# Mutating a minibinder against a QdtA cupin domain protein

The target is a sugar 3,4-ketoisomerase QdtA cupin domain-containing protein, possibly just one domain of it. The site is a stretch of β-strands and neighboring loops, mixing hydrophobic and charged side chains.

Target sequence: MKILQGGFFEDHRGIVSFNNLLDLNLVKRMYVIENIDKEICRAWQGHQIEKRWFVAVNGLFEIKVVKIDDFKTPSDKLESESFVLKGKSMDSLYIEEGHATSIQALEPNSKLVVFSDYNLGEIKDDYKFDSQKWKH

Starting binder, 68 residues: GHEERDEDGFTPSERALYEEHGRKKKQALAEALAEYNSGNGMTMVELNELLQAKKAAIKRELQAALAQ

The two are predicted to dock like this:
């Protein structure tokens, strides 16, 4: 996992936010997550083959990431890493293949853009694990 | 004393350690955010580096406790 630093420019017209480190040539699909409130935690979605890039465009998110040892029977004792993404600067969290993620908004009106290097339905690569599995 | 593992592979003593581990990690997030929000000019990259350093220390405490 790696933070790809973004930036912004502000003048009398408003703000232009950007990320010049995320290589859009790698991206084949995107979607936006907006949780109804801060109590919602979307955990755990895994991808054995897909890479993902997360960008908060508004608000604040905690993203937890677990490196999966075995996608068939992952250990309940795996450690999670935690990252925070805030809107405006367009910093991106890059996640290699072989990980599961948990997504939680920490502020109201938070919006997260997610990019993937595979088209929808191109591969069978969606793994879901119990939301409580790695809450430790 | 001895303990039996449950179907998820935890003993009661291990579960207590992992529950405390989770609580400490939540506290570390709150502390890192408070520092970021103090107006010290910390970047989001620096905030995430601080968070990772705090969680690495907490992980070492868990590993030491599990080894006893």
């Amino acid at each position: 996992m790696k933070i790809l630093q973004g930036g912004f420019f502000e003048d009398h017209r408003g703000i232009v936010s950007f990320n010049n480190l995320l290589d859009l040539n790698l991206v084949k699909r995107m979607y936006v997550i907006e949780n109804i409130d801060k109590e919602i935690c979307r955990a755990w979605q895994g991808h054995q083959i897909e890479k993902r890039w997360f960008v908060a465009v508004n608000g604040l998110f905690e993203i937890k990431v677990v490196k999966i040892d075995d996608f068939k029977t992952p250990s309940d004792k795996l450690e999670s890493e935690s990252f925070v993404l805030k809107g405006k600067s367009m910093d991106s969290l890059y996640i290699e293949e072989g990980h599961a993620t948990s997504i939680q908004a920490l502020e109201p009106n938070s919006k997260l853009v997610v990019f993937s290097d595979y088209n929808l339905g191109e591969i069978k690569d969606d793994y879901k694990f119990d939301s409580q599995k790695w809450k430790h | 004393g001895h303990e039996e593992r449950d179907e998820d592979g935890f003993t009661p003593s291990e579960r207590a350690l992992y529950e405390e581990h989770g609580r400490k990690k939540k506290q570390a997030l709150a502390e890192a955010l408070a520092e970021y929000n103090s107006g010290n000019g910390m970047t989001m990259v620096e905030l995430n580096e601080l968070l990772q350093a705090k969680k690495a220390a907490i992980k070492r405490e868990l590993q030491a406790a599990l080894a006893q």

The binder's N-terminal loop lies by target D76 and K77. Its first helix runs past target K77, E79 and H136 toward the strands, and its second covers target S82 through K86. All structures and binding effects here are computed, and none has been tested at the bench. Each round mutates the best design so far, which I call the parent sequence.

## Round 1: F10L

The binder bearing F10L is predicted to hold the target far less well than the parent sequence. F10, in the binder's loop, rests against target D76 and K77, while leucine finds no lasting contact. Binder D8 also leaves target D76, so I suspect the ring helps seat this loop.

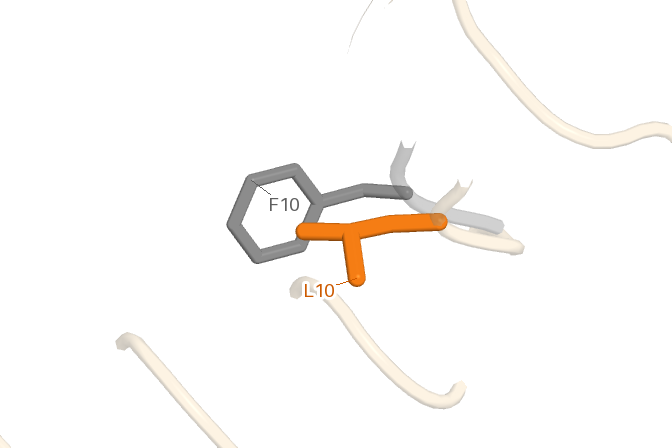
F10L, with the old binder overlaid on the new pose, the old side chain gray and the new orange; target residues, blue in close-ups, are too distant to draw here. Throughout, dashed lines are the polar contacts of just the one model drawn; only those that persist from model to model count as bonds in the text.

## Round 2: Q52F

Between the parent sequence and the Q52F variant, neither is the better predicted binder. Q52, on the second helix, lies against target F83, whereas phenylalanine only grazes target E81. The F83 contact seems dispensable, but with nothing gained, glutamine stays.

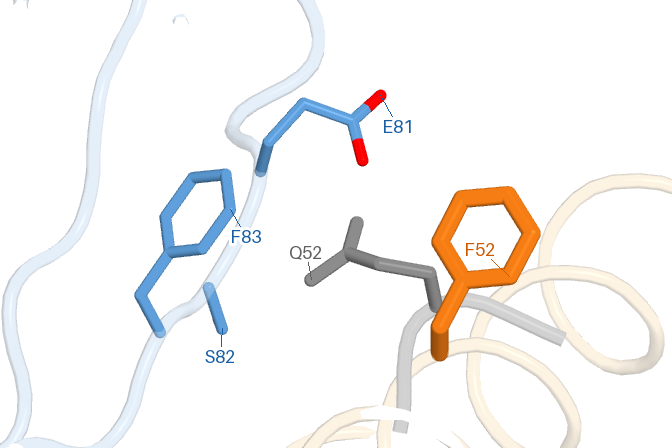
Q52F with target E81, S82 and F83.

## Round 3: G22L and Y36F

When G22L and Y36F are modeled, the complex is greatly destabilized. On the first helix, G22 skims target K135 and H136, and Y36 leans on target K86. The variant cannot be placed reliably, so its contacts are unknown. Leucine may crowd the target's C-terminus, but I cannot separate that from losing the tyrosine hydroxyl.

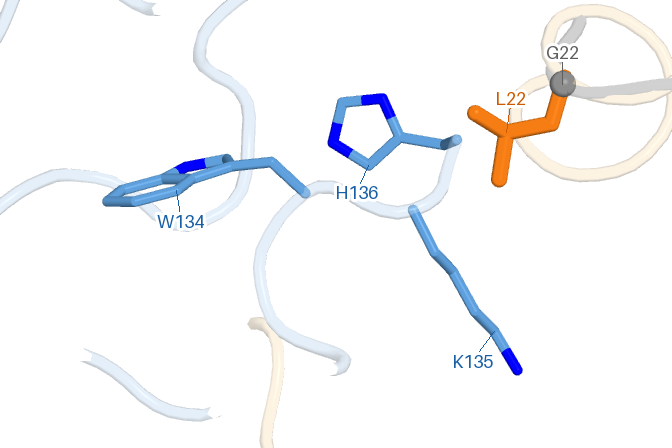
G22L, with the variant overlaid on the earlier pose, beside target W134, K135 and H136.

## Round 4: Y18T and Q52I

I'd call Y18T with Q52I a heavy loss for predicted binding. Binder Y18 ordinarily meets target K77 and H136, and binder Q52 meets target F83; the variant has no trustworthy pose. Since position 52 tolerates phenylalanine, I suspect the missing tyrosine, though both new residues are β-branched and could strain their helices.

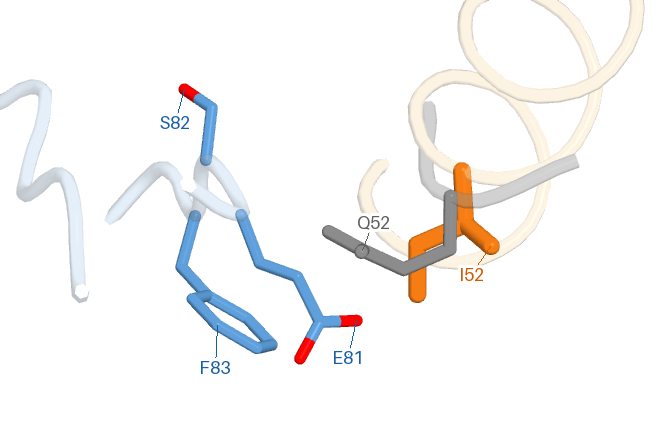
Q52I with target E81, S82 and F83.

## Round 5: E4H and G22Q

With E4H and G22Q, predicted affinity falls far below the parent sequence's. Binder loop position 4 has no persistent target contact either way, and Q22 merely brushes target H136. As with F10L, binder D8 leaves target D76. Position 22 may need to stay small, but neither mutation is tested alone.

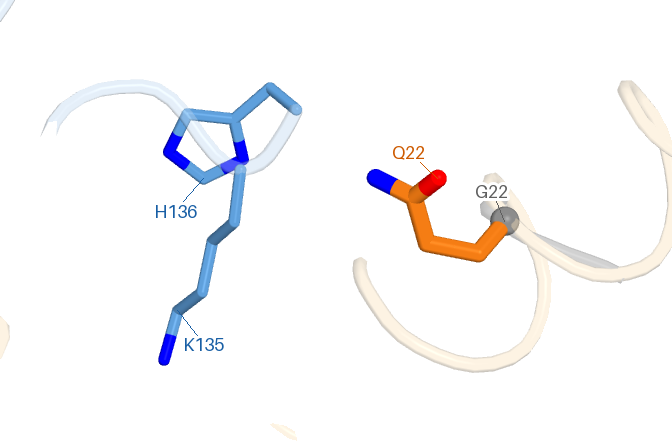
G22Q, with the old binder overlaid on the new pose, beside target K135 and H136.

## Round 6: L33F

The L33F binder is expected to stick far worse than the parent sequence. L33, on the first helix, touches target L60, and phenylalanine also reaches target V84 and L106. Meanwhile binder L29, Y36 and M44 lose target E62, K86 and D91, respectively. The ring probably wins its contacts by displacing its neighbors.

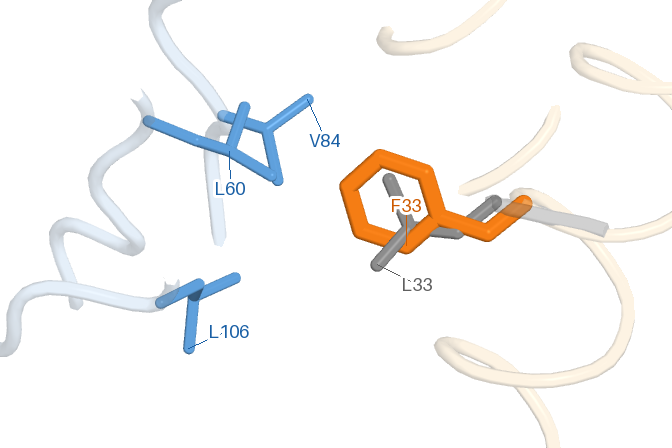
L33F with target L60, V84 and L106.

## Round 7: E14Y and H21L

Set against the E14Y and H21L variant, the parent sequence is by far the better predicted binder. On the first helix, E14 forms a salt bridge with target K77, and H21 hydrogen-bonds to target E79. The variant settles into no dependable pose, plausibly because tyrosine lacks the charge and leucine's side chain cannot hydrogen-bond.

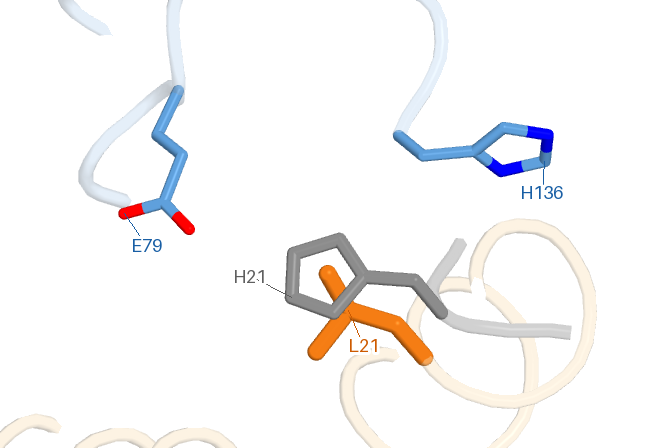
H21L with target E79 and H136.

## Round 8: F10M and E35A

Modeling F10M with E35A leaves the complex much less stable. Methionine, like leucine, gives up the ring's contact with target D76 and K77, and binder H21 and K25 lose their polar bonds to target E79. Binder position 35 has no stable target partner before or after, making F10M the likelier cause.

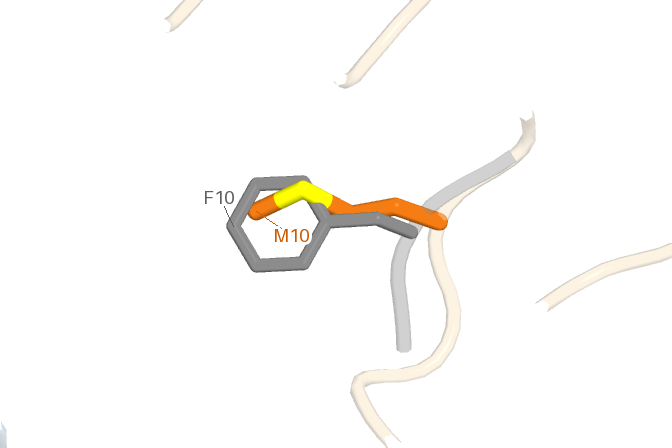
F10M, with the old binder overlaid on the new pose and no target residue near enough to draw.

## Round 9: A32V and K59Y

I'd call A32V with K59Y a winner for predicted binding, and both enter the parent sequence. Position 32, on the first helix, holds no lasting target contact as either residue. Y59, on the second, lies against target E79 as the lysine does. Elsewhere, binder M44 loses target D91 and binder N48 loses target F83. The contacts do not explain the gain, and I cannot credit either mutation alone.

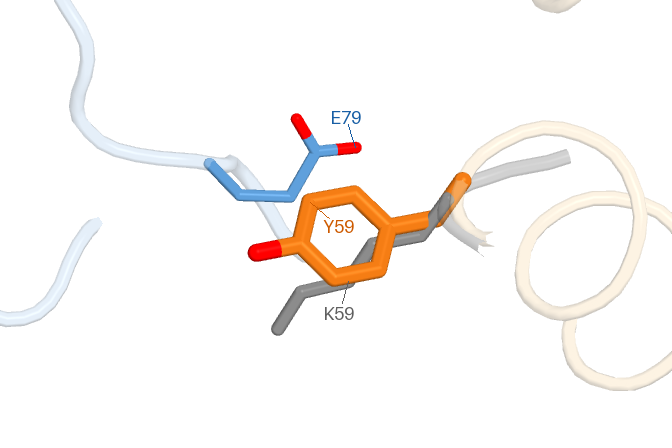
K59Y with target E79.

## Round 10: M44A

M44A diminishes predicted affinity relative to the new parent sequence. Methionine stretches from the second helix across target V84, L85 and K86, while alanine only grazes target S89 and D91. The strand appears to need that longer hydrophobic cover.

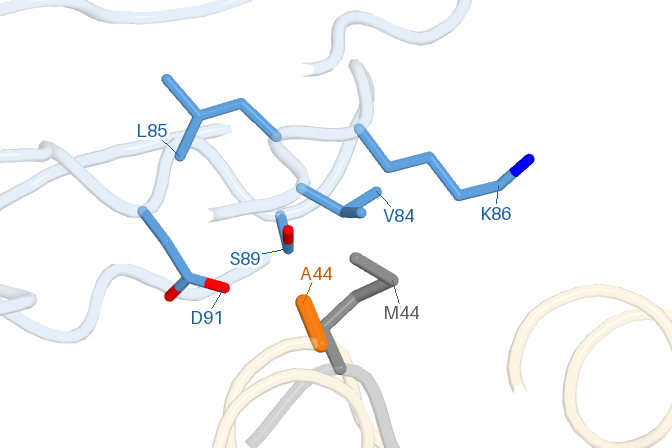
M44A with target V84, L85, K86, S89 and D91.

## Round 11: Y18M

The binder carrying Y18M is predicted to grip far more weakly than the parent sequence. Methionine keeps target H136 but loses target K77, and contacts gained elsewhere do not compensate. Taken with the Y18T variant, this suggests that spanning both residues takes a broad ring.

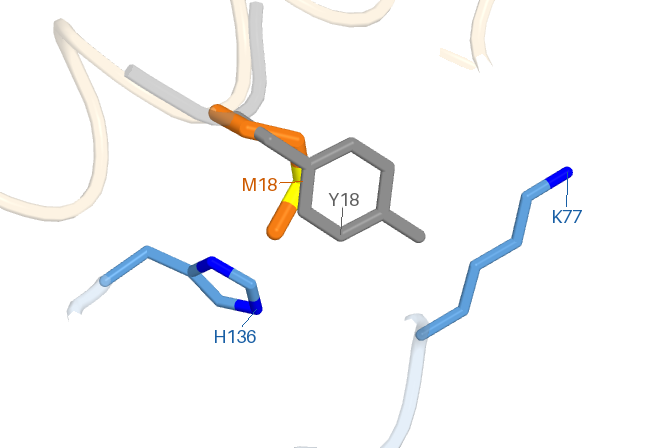
Y18M with target K77 and H136.

## Round 12: N48D

Of the parent sequence and the N48D variant, the parent is the better predicted binder. N48, on the second helix, hydrogen-bonds to the backbone of target V84, whereas aspartate just skims target F83. Asparagine probably donates to a backbone carbonyl, which a carboxylate cannot do despite its similar shape.

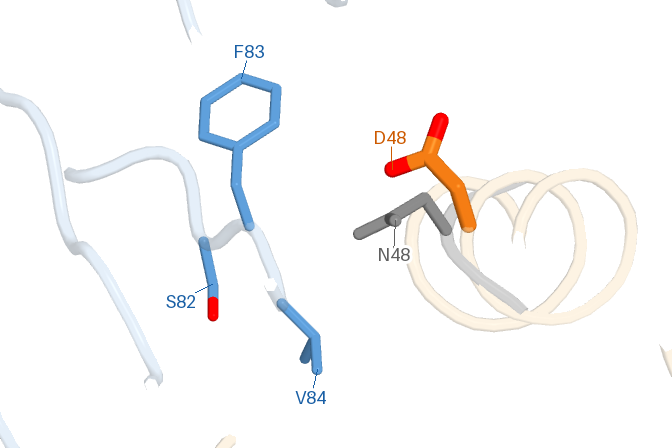
N48D with target S82, F83 and V84.

## Round 13: Y59V

When Y59V is modeled, the complex is essentially unaffected, and tyrosine is kept. Valine still rests against target E79, so the gain in round 9 apparently does not require an aromatic ring here.

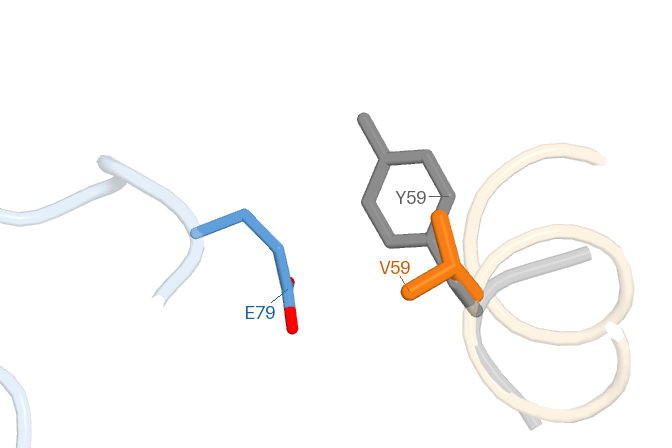
Y59V with target E79.

## Round 14: R5K

I'd call R5K neutral for predicted binding, so arginine remains. Either residue puts a positive charge from the binder's loop near target K77, presumably leaving any repulsion as it is.

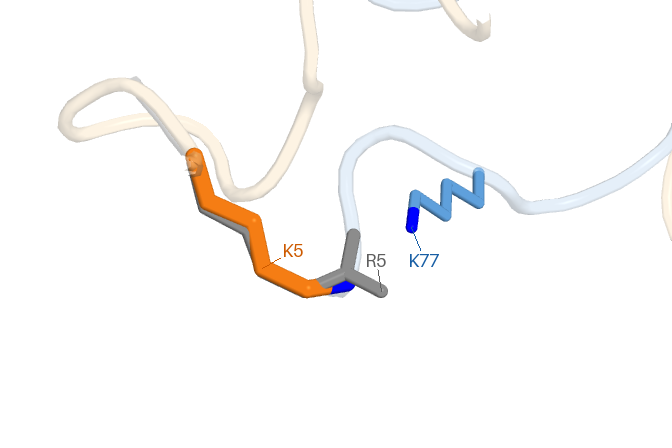
R5K with target K77.

## Round 15: K55E

K55E improves predicted affinity over the parent sequence and is carried forward. In the parent, this second-helix lysine simply lies against target S82. Glutamate keeps that contact and hydrogen-bonds to the serine's backbone and side chain. Binder K25 also gains hydrogen bonds to target S80, and binder Q52 contacts target F83. Despite the acidic target residues nearby, an acceptor seems to suit the serine's amide and hydroxyl.

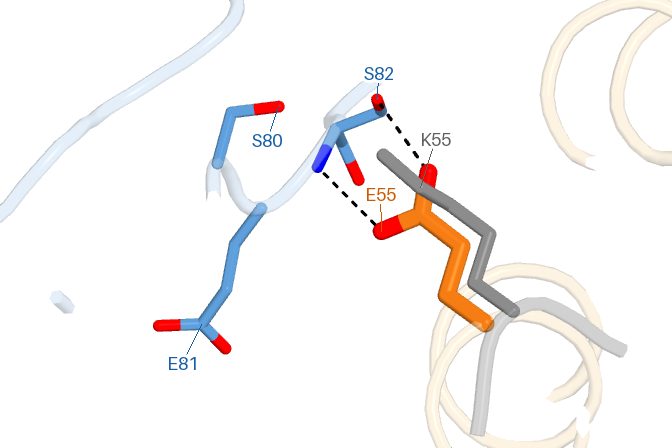
K55E with target S80, E81 and S82.

## Round 16: N48W and L51M

The binder with N48W and L51M is predicted to stick far worse than the parent sequence. Binder N48 lies on target V84 and bonds to its backbone, while binder L51 covers target S82. The variant's placement is too uncertain to read. Tryptophan may be too bulky to keep the backbone bond, though L51M could contribute.

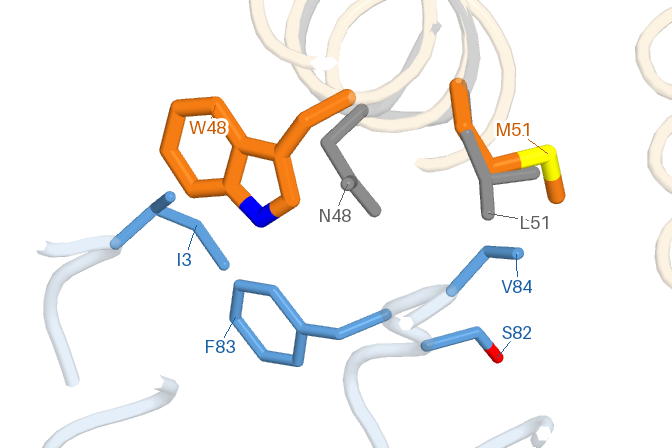
N48W and L51M, with the variant overlaid on the earlier pose, beside target I3, S82, F83 and V84.

## The final design: A32V, K55E and K59Y

The best design carries A32V, K55E and K59Y. It is predicted to bind far better than the starting binder, with a confidently modeled interface.

Final sequence: GHEERDEDGFTPSERALYEEHGRKKKQALAEVLAEYNSGNGMTMVELNELLQAKEAAIYRELQAALAQ

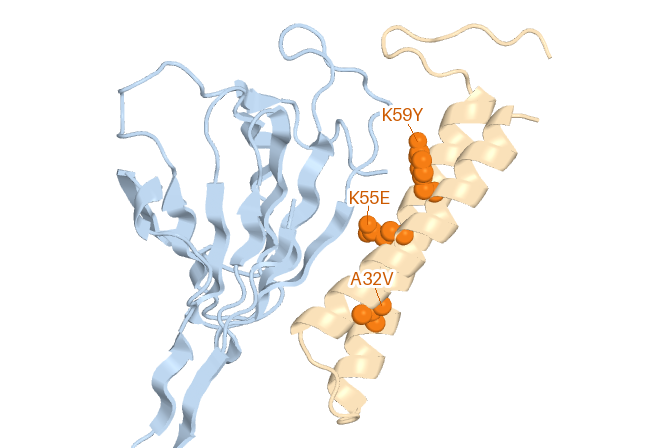
The final complex, with the target pale blue, the binder pale orange and side chains that differ from the start as orange spheres.

## What this target wants

At the target's loops, the predictions favor aromatic binder residues: F10 against target D76 and K77, and Y18 across target K77 and H136. They also favor keeping binder E14 and H21, tested only together, as polar partners for target K77 and E79.

Along the strand, they favor a long hydrophobic side chain at binder 44, a compact amide at 48 for the backbone of target V84, and a hydrogen-bond acceptor such as glutamate at 55 for target S82. Binder positions 5, 52 and 59 tolerate some change, and V32 is worth keeping alongside tyrosine or valine at 59.

The models argue against removing the binder's rings at 10 and 18, shortening 44, making 48 acidic or putting a ring at 33. Added bulk at 22 or 48 also looks risky, though that evidence comes only from paired mutations.